The target is the transcriptional repressor LexA from Clostridium.

Target sequence: MEDLSYIPVYNEIAAGNPILINDLLADNYLLPKSWIRGSSNIFMLKIKGDSMINKNINDGDYVLINKQNFASIGDIVAVDIEGEATLKTYKIKDNKISLMPENDKYEPIILDENEFDIIGIAVGLIKN

Starting minibinder sequence: SDYIEFEYRMRDARTGEEGPPPHPPARFEPLNGHEVDVEIEVYEHVDEEGYIIEQTARVVRRR

Predicted complex (target, then binder):
């Protein structure tokens, strides 16, 4: 019985799909299925930037993303906005979507549902 | 906030000779308040090249 799953690591998202850029070798973590709830739709994204530091998500960390097209209030979401992927906290304000950075130096992004695509939600964090 | 420390060991299943681990020790932090009930877990996997990859994980609890 296999209790471990290989989880791929990516460093970019293009057209809603995780991809590797500037990297000749694929990388994987072998993680217990209980850490990922047995999902077969998990990948890791290597984080660039500092927009989520108040959630202890720093540049160079790997975030486990469950790929899905919906989110709940309070989820940390991976979203595609006009071809650029980012992590934000998903909120609703004044009947509009508010994508909240978790860093005081950045401003919320207020959008209608048709102005971004949800790629998935963050379920775990690997710190190296 | 609790987290899991984990590491790997790698050995040849036929000879028992240890190889370099696939990754250095790392830390897993569940998001959304997931509780981890296990203090120590050990998992093994035999890869397609005949290596045994052992993962040892333990919960670190914070006050």

All structures and effects on binding described here are computed, not measured, and reflect how a prediction model judges the interface.

## Trial 1

The starting design is the first parent sequence, and its edits are F to P at position 6, E to S at 41 and E to A at 44. Binder F6 rests against target Y29, L31, W35 and I126, while E41 and E44 graze target W35 and L4, respectively. Given these edits, the model expects greatly diminished binding. No reliable pose emerges. Proline probably disrupts the first strand as well as removing a central ring, though the edits cannot be separated.

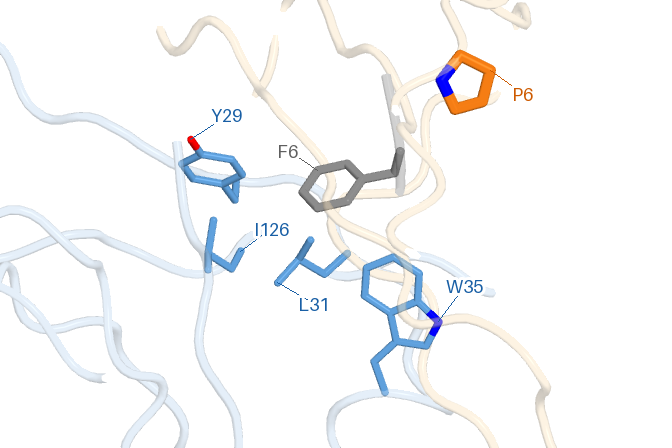
F to P at position 6, overlaid on the earlier pose, with the old side chain gray, the new one orange and target Y29, L31, W35 and I126 blue. Throughout, dashed lines are the polar contacts of just the one model drawn; the discussion ignores those that don't recur across predictions.

## Trial 2

The edit is A to V at position 26, in the binder's second strand, where alanine brushes target I126, K127 and N128. The predicted outcome for target engagement is a large loss. V26 settles against target Y29 and I126, and binder F6 loses both, suggesting that valine displaces the ring.

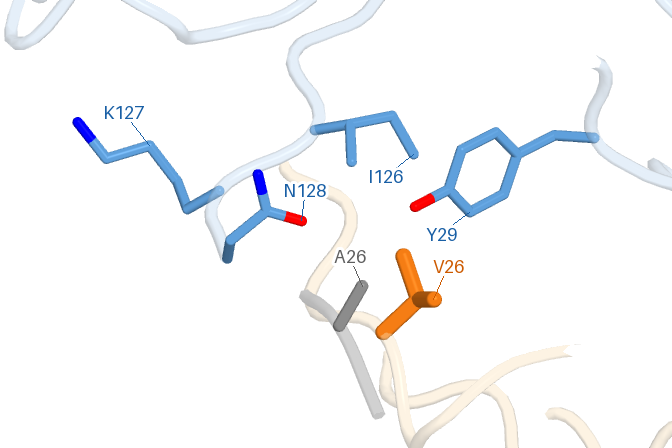
A to V at position 26, with target Y29, I126, K127 and N128.

## Trial 3

The edits are Y to F at position 8, R to Q at 27 and L to Y at 31. Binder Y8 contacts target Y29 and hydrogen-bonds to the target's L30 backbone. Binder R27 and L31 pair backbones with target K127 and V123, with L31 also covering target A122 to G124. With these edits included, the binder is predicted to fall far below the parent sequence. Its placement becomes uncertain. The missing hydroxyl at 8 or extra bulk at 31 could contribute.

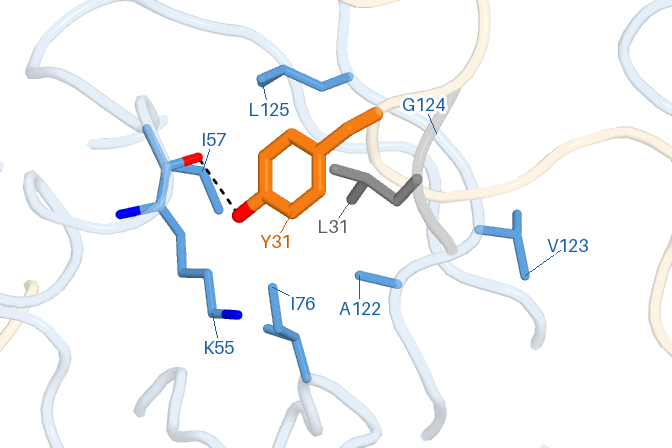
L to Y at position 31, with target residues including I76 and A122 to L125.

## Trial 4

The edit is R to W at position 27, whose backbone pairs with target K127. Given tryptophan here, the model expects much weaker binding. It finds no dependable pose. Tryptophan could make the same backbone bond, so the contacts do not explain this.

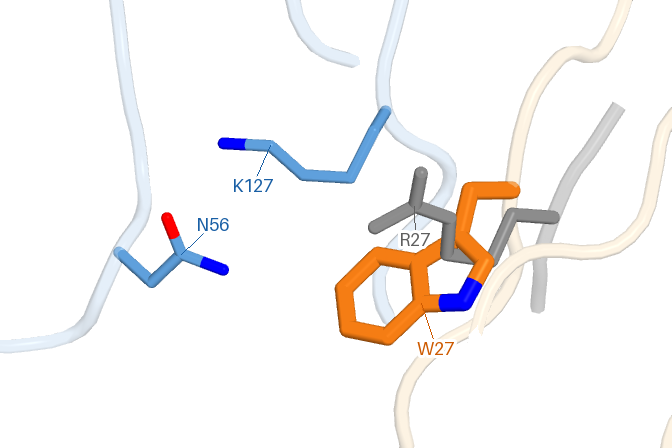
R to W at position 27, with target N56 and K127.

## Trial 5

The edit is E to F at position 44, a third-strand residue that skims target L4. The modelled result is a steep loss of engagement. The complex has no trustworthy arrangement, which so slight an original contact leaves unexplained.

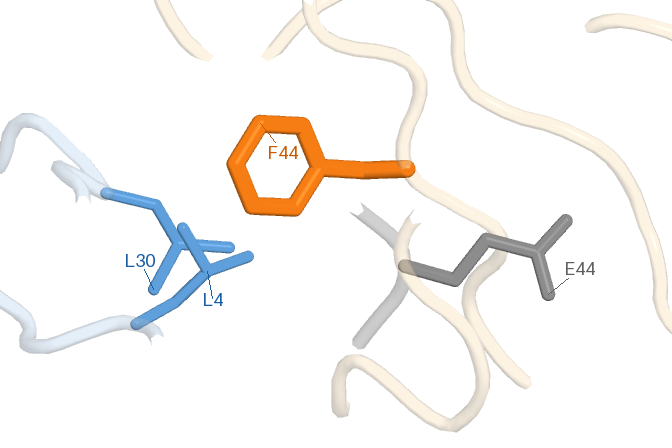
E to F at position 44, overlaid on the earlier pose, with target L4 and L30.

## Trial 6

The edits are F to G at position 6, A to D at 26 and F to L at 28. Both binder phenylalanines press on the hydrophobic patch around target W35 and I126, and A26 lies by the target's C-terminus. Carrying all three, the binder is expected to underperform the parent sequence badly. The model cannot place it with confidence. Loss of the F6 ring is one plausible cause, but no edit is isolated.

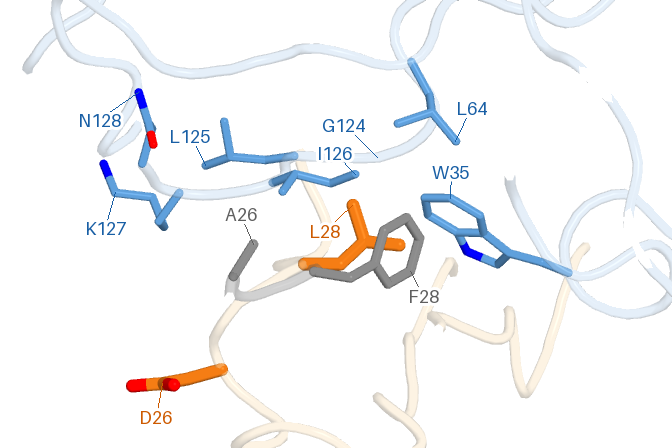
F to L at position 28 and A to D at 26, with target W35, L64 and G124 to N128.

## Trial 7

The edits are H to R at position 23, R to D at 27 and Q to V at 55. Binder H23, in a loop, hydrogen-bonds to target D27 and N28, and binder R27 pairs with target K127. Binder Q55, in the fourth strand, touches target P32 and bonds to the target's L30 backbone. Given this set, expected binding drops sharply. No convincing pose remains, perhaps because several hydrogen bonds are disturbed together.

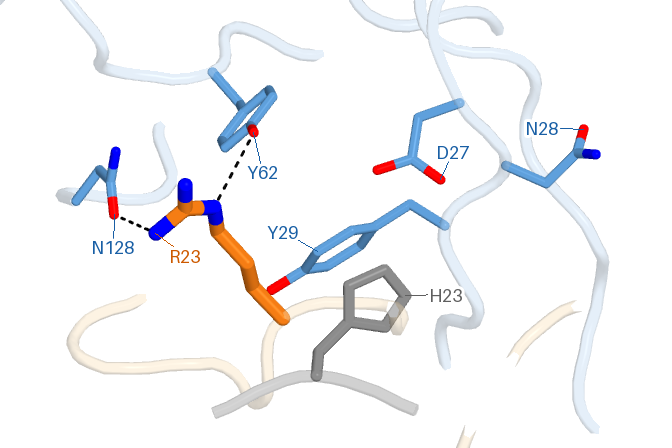
H to R at position 23, with target D27, N28, Y29, Y62 and N128.

## Trial 8

The edits are L to V at position 31, E to L at 41 and Q to E at 55. The old residues meet target A122 to G124, W35 (lightly), and L30 and P32, respectively. The predicted effect on engagement is essentially nil, and the edits are not kept. Binder V31 preserves leucine's contacts, L41 has no lasting partner, and E55 keeps target P32 but loses the L30 bond. A smaller aliphatic residue apparently suffices at 31.

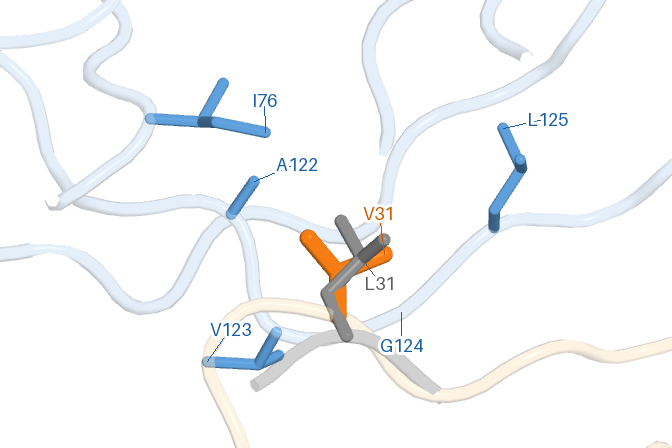
L to V at position 31, with target I76 and A122 to L125.

## Trial 9

The edit is A to F at position 26, where alanine grazes target I126 to N128. As long as it is included, the binder is predicted to trail the parent sequence. F26 reaches target Y29, L31 and I126, while binder F6 again loses Y29 and I126. The two positions seem to compete for one surface, although size alone cannot explain why valine fares worse.

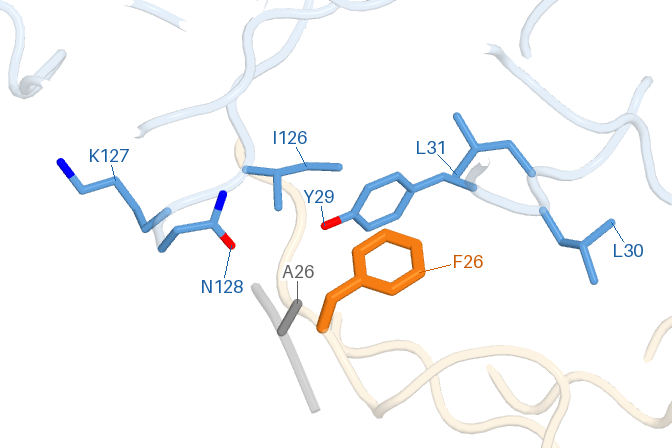
A to F at position 26, with target Y29 to L31 and I126 to N128.

## Trial 10

The edit is Y to V at position 8, whose first-strand tyrosine leans on target Y29 and bonds to the target's L30 backbone. Given valine, the model expects far poorer binding. The pose is unresolved. Valine is short and has no hydroxyl, so it probably cannot replace either interaction.

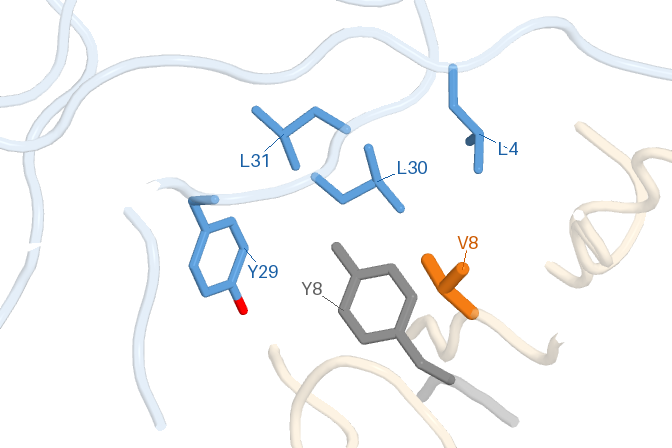
Y to V at position 8, with target L4, Y29, L30 and L31.

## Trial 11

The edit is P to V at position 30, which ends the second strand in faint contact with target V123 and G124. The computed outcome is no real change in engagement, so proline stays. V30 adds only a glancing touch on target W35, suggesting that this side chain contributes little.

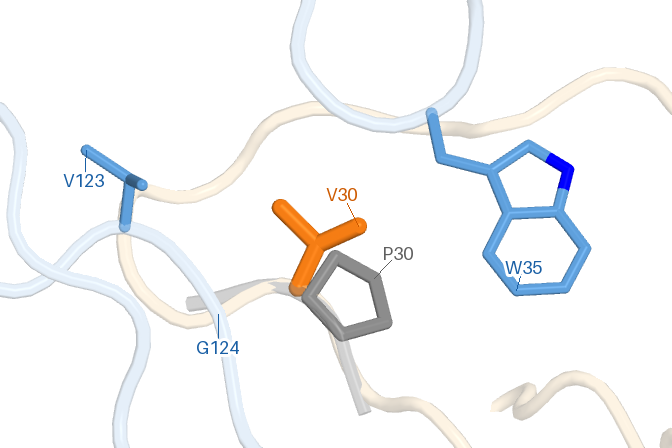
P to V at position 30, with target W35, V123 and G124.

## Trial 12

The edit is H to Y at position 34, a loop residue that just reaches target R37. With it, the binder is predicted to outbind the parent sequence, and the edit is carried forward. Y34 only brushes target W35 and I36. Elsewhere, binder H23 switches a hydrogen bond from target N28 to L30, and binder E44 and H45 gain target D3 and L4. Binder F6 loses target L31, and Q55 its bond to target L30. The gain may come from this wider resettling more than from the ring's own contacts.

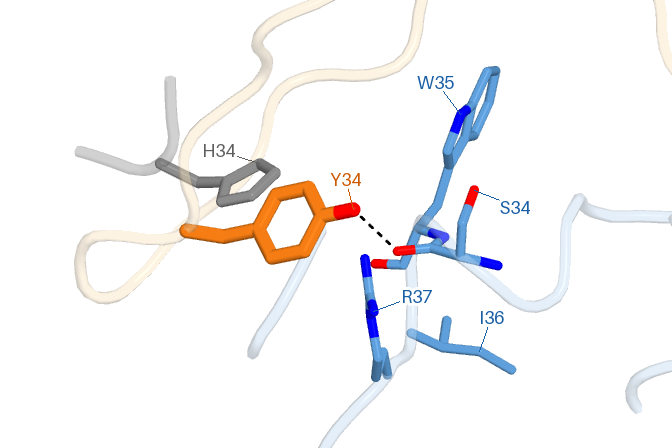
H to Y at position 34, with target S34, W35, I36 and R37.

## Trial 13

The edit is Q to R at position 55, where glutamine now nestles among target L4, P32 and W35. Given arginine, the model expects severely diminished binding, and the edit is dropped. R55 merely grazes target Y6, and binder Y43 loses target P32. A long, positively charged side chain probably fits this nonpolar patch poorly.

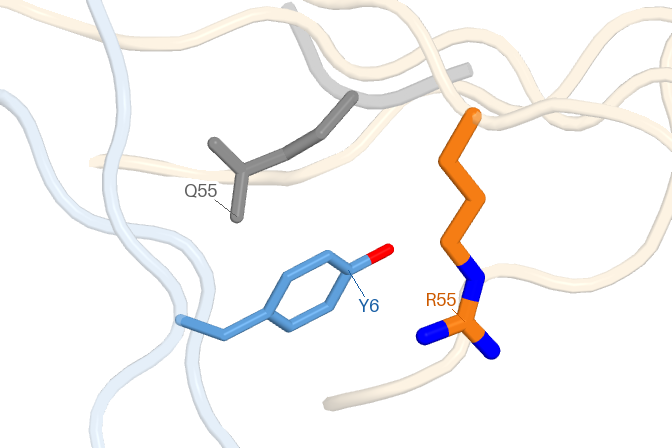
Q to R at position 55, with the old binder overlaid on the new pose beside target Y6.

## Trial 14

The edits are R to E at position 14, A to G at 26 and Q to M at 55. Binder R14, in a loop, has no consistent target partner, A26 skims target Y29 and I126 to N128, and Q55 sits on target L4, P32 and W35. The predicted outcome is improved engagement, and all three enter the parent sequence. E14 remains unengaged, M55 keeps glutamine's partners, and G26 brushes only target K127 and N128. Binder P24 gains target N128, while E29 loses its bond to target N56. Methionine may suit the nonpolar patch and glycine may ease crowding, but neither is tested alone.

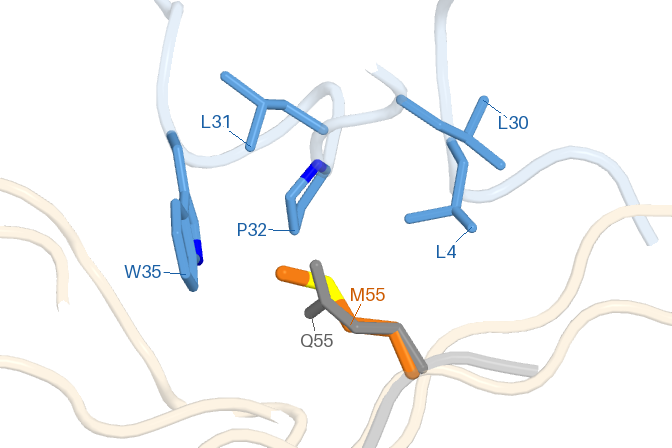
Q to M at position 55, with target L4, L30, L31, P32 and W35.

## Trial 15

The edit is F to L at position 28, whose second-strand ring lies against target W35, L64, G124 and I126. With leucine in place, the binder is expected to outbind the parent sequence, which it replaces. L28 contacts target W35, I36 and I126. Binder F6 regains target L31, and Y34 now rests on target I36 and I121. The smaller side chain may let its neighbours seat more closely. The same edit appears in trial 6, so that loss probably reflects the accompanying edits or the different parent sequence.

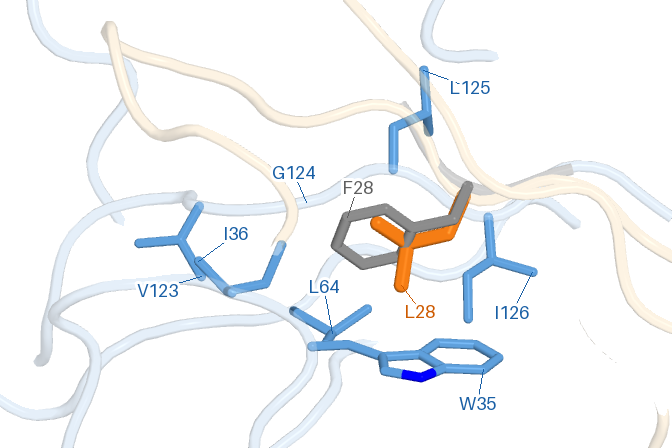
F to L at position 28, with target W35, I36, L64 and V123 to I126.

## Trial 16

The edit is I to V at position 40, a loop residue lying against target E2. Given valine, the model expects about the same binding, and isoleucine stays. V40 makes no persistent target contact, suggesting that this one matters little.

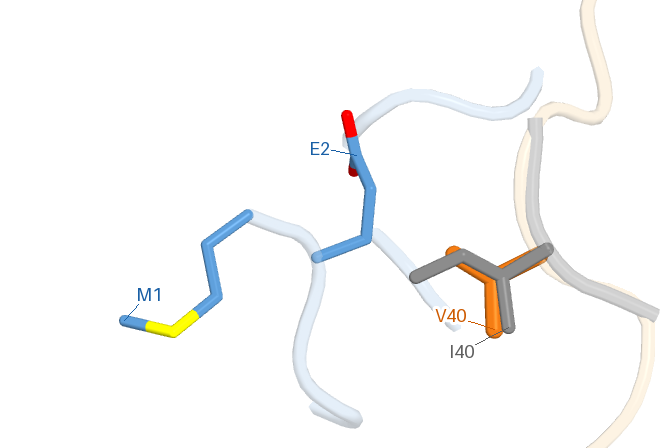
I to V at position 40, with target M1 and E2.

## The resulting design

The best design comes from trial 15 and is predicted to bind far better than the start, with a confidently modelled interface. It carries R to E at position 14, A to G at 26, F to L at 28, H to Y at 34 and Q to M at 55.

Final sequence: SDYIEFEYRMRDAETGEEGPPPHPPGRLEPLNGYEVDVEIEVYEHVDEEGYIIEMTARVVRRR

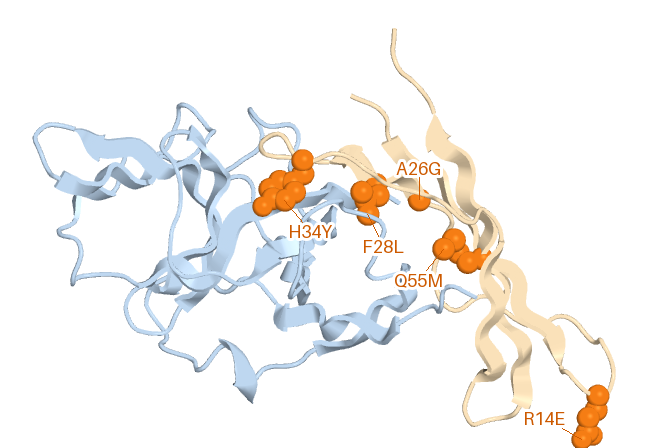
The final complex, with the target pale blue, the binder pale orange and side chains that differ from the start as orange spheres.

The predictions favor hydrophobic cover for target W35 and its surroundings. On the binder, that means phenylalanine at 6 and leucine at 28 against target W35 and I126, tyrosine at 34 by target I36 and I121, and probably methionine at 55 over target L4 and P32. Binder I4, V38, Y43 and A57 complete the cluster.

They also favor hydrogen bonds to the target's backbone. Binder positions 27, 29 and 31 pair with target K127, L125 and V123, with arginine preferred at 27 and leucine or valine at 31. Binder Y8 and H23 bond to target L30. In the final model, acidic binder residues E35 and D37 add salt bridges to target R37, though no trial tests them.

The predictions disfavor side chains larger than alanine at binder position 26, valine at 8, tryptophan at 27, phenylalanine at 44 and arginine at 55. Removing the ring at 6 also looks costly, although it is tried only alongside other edits.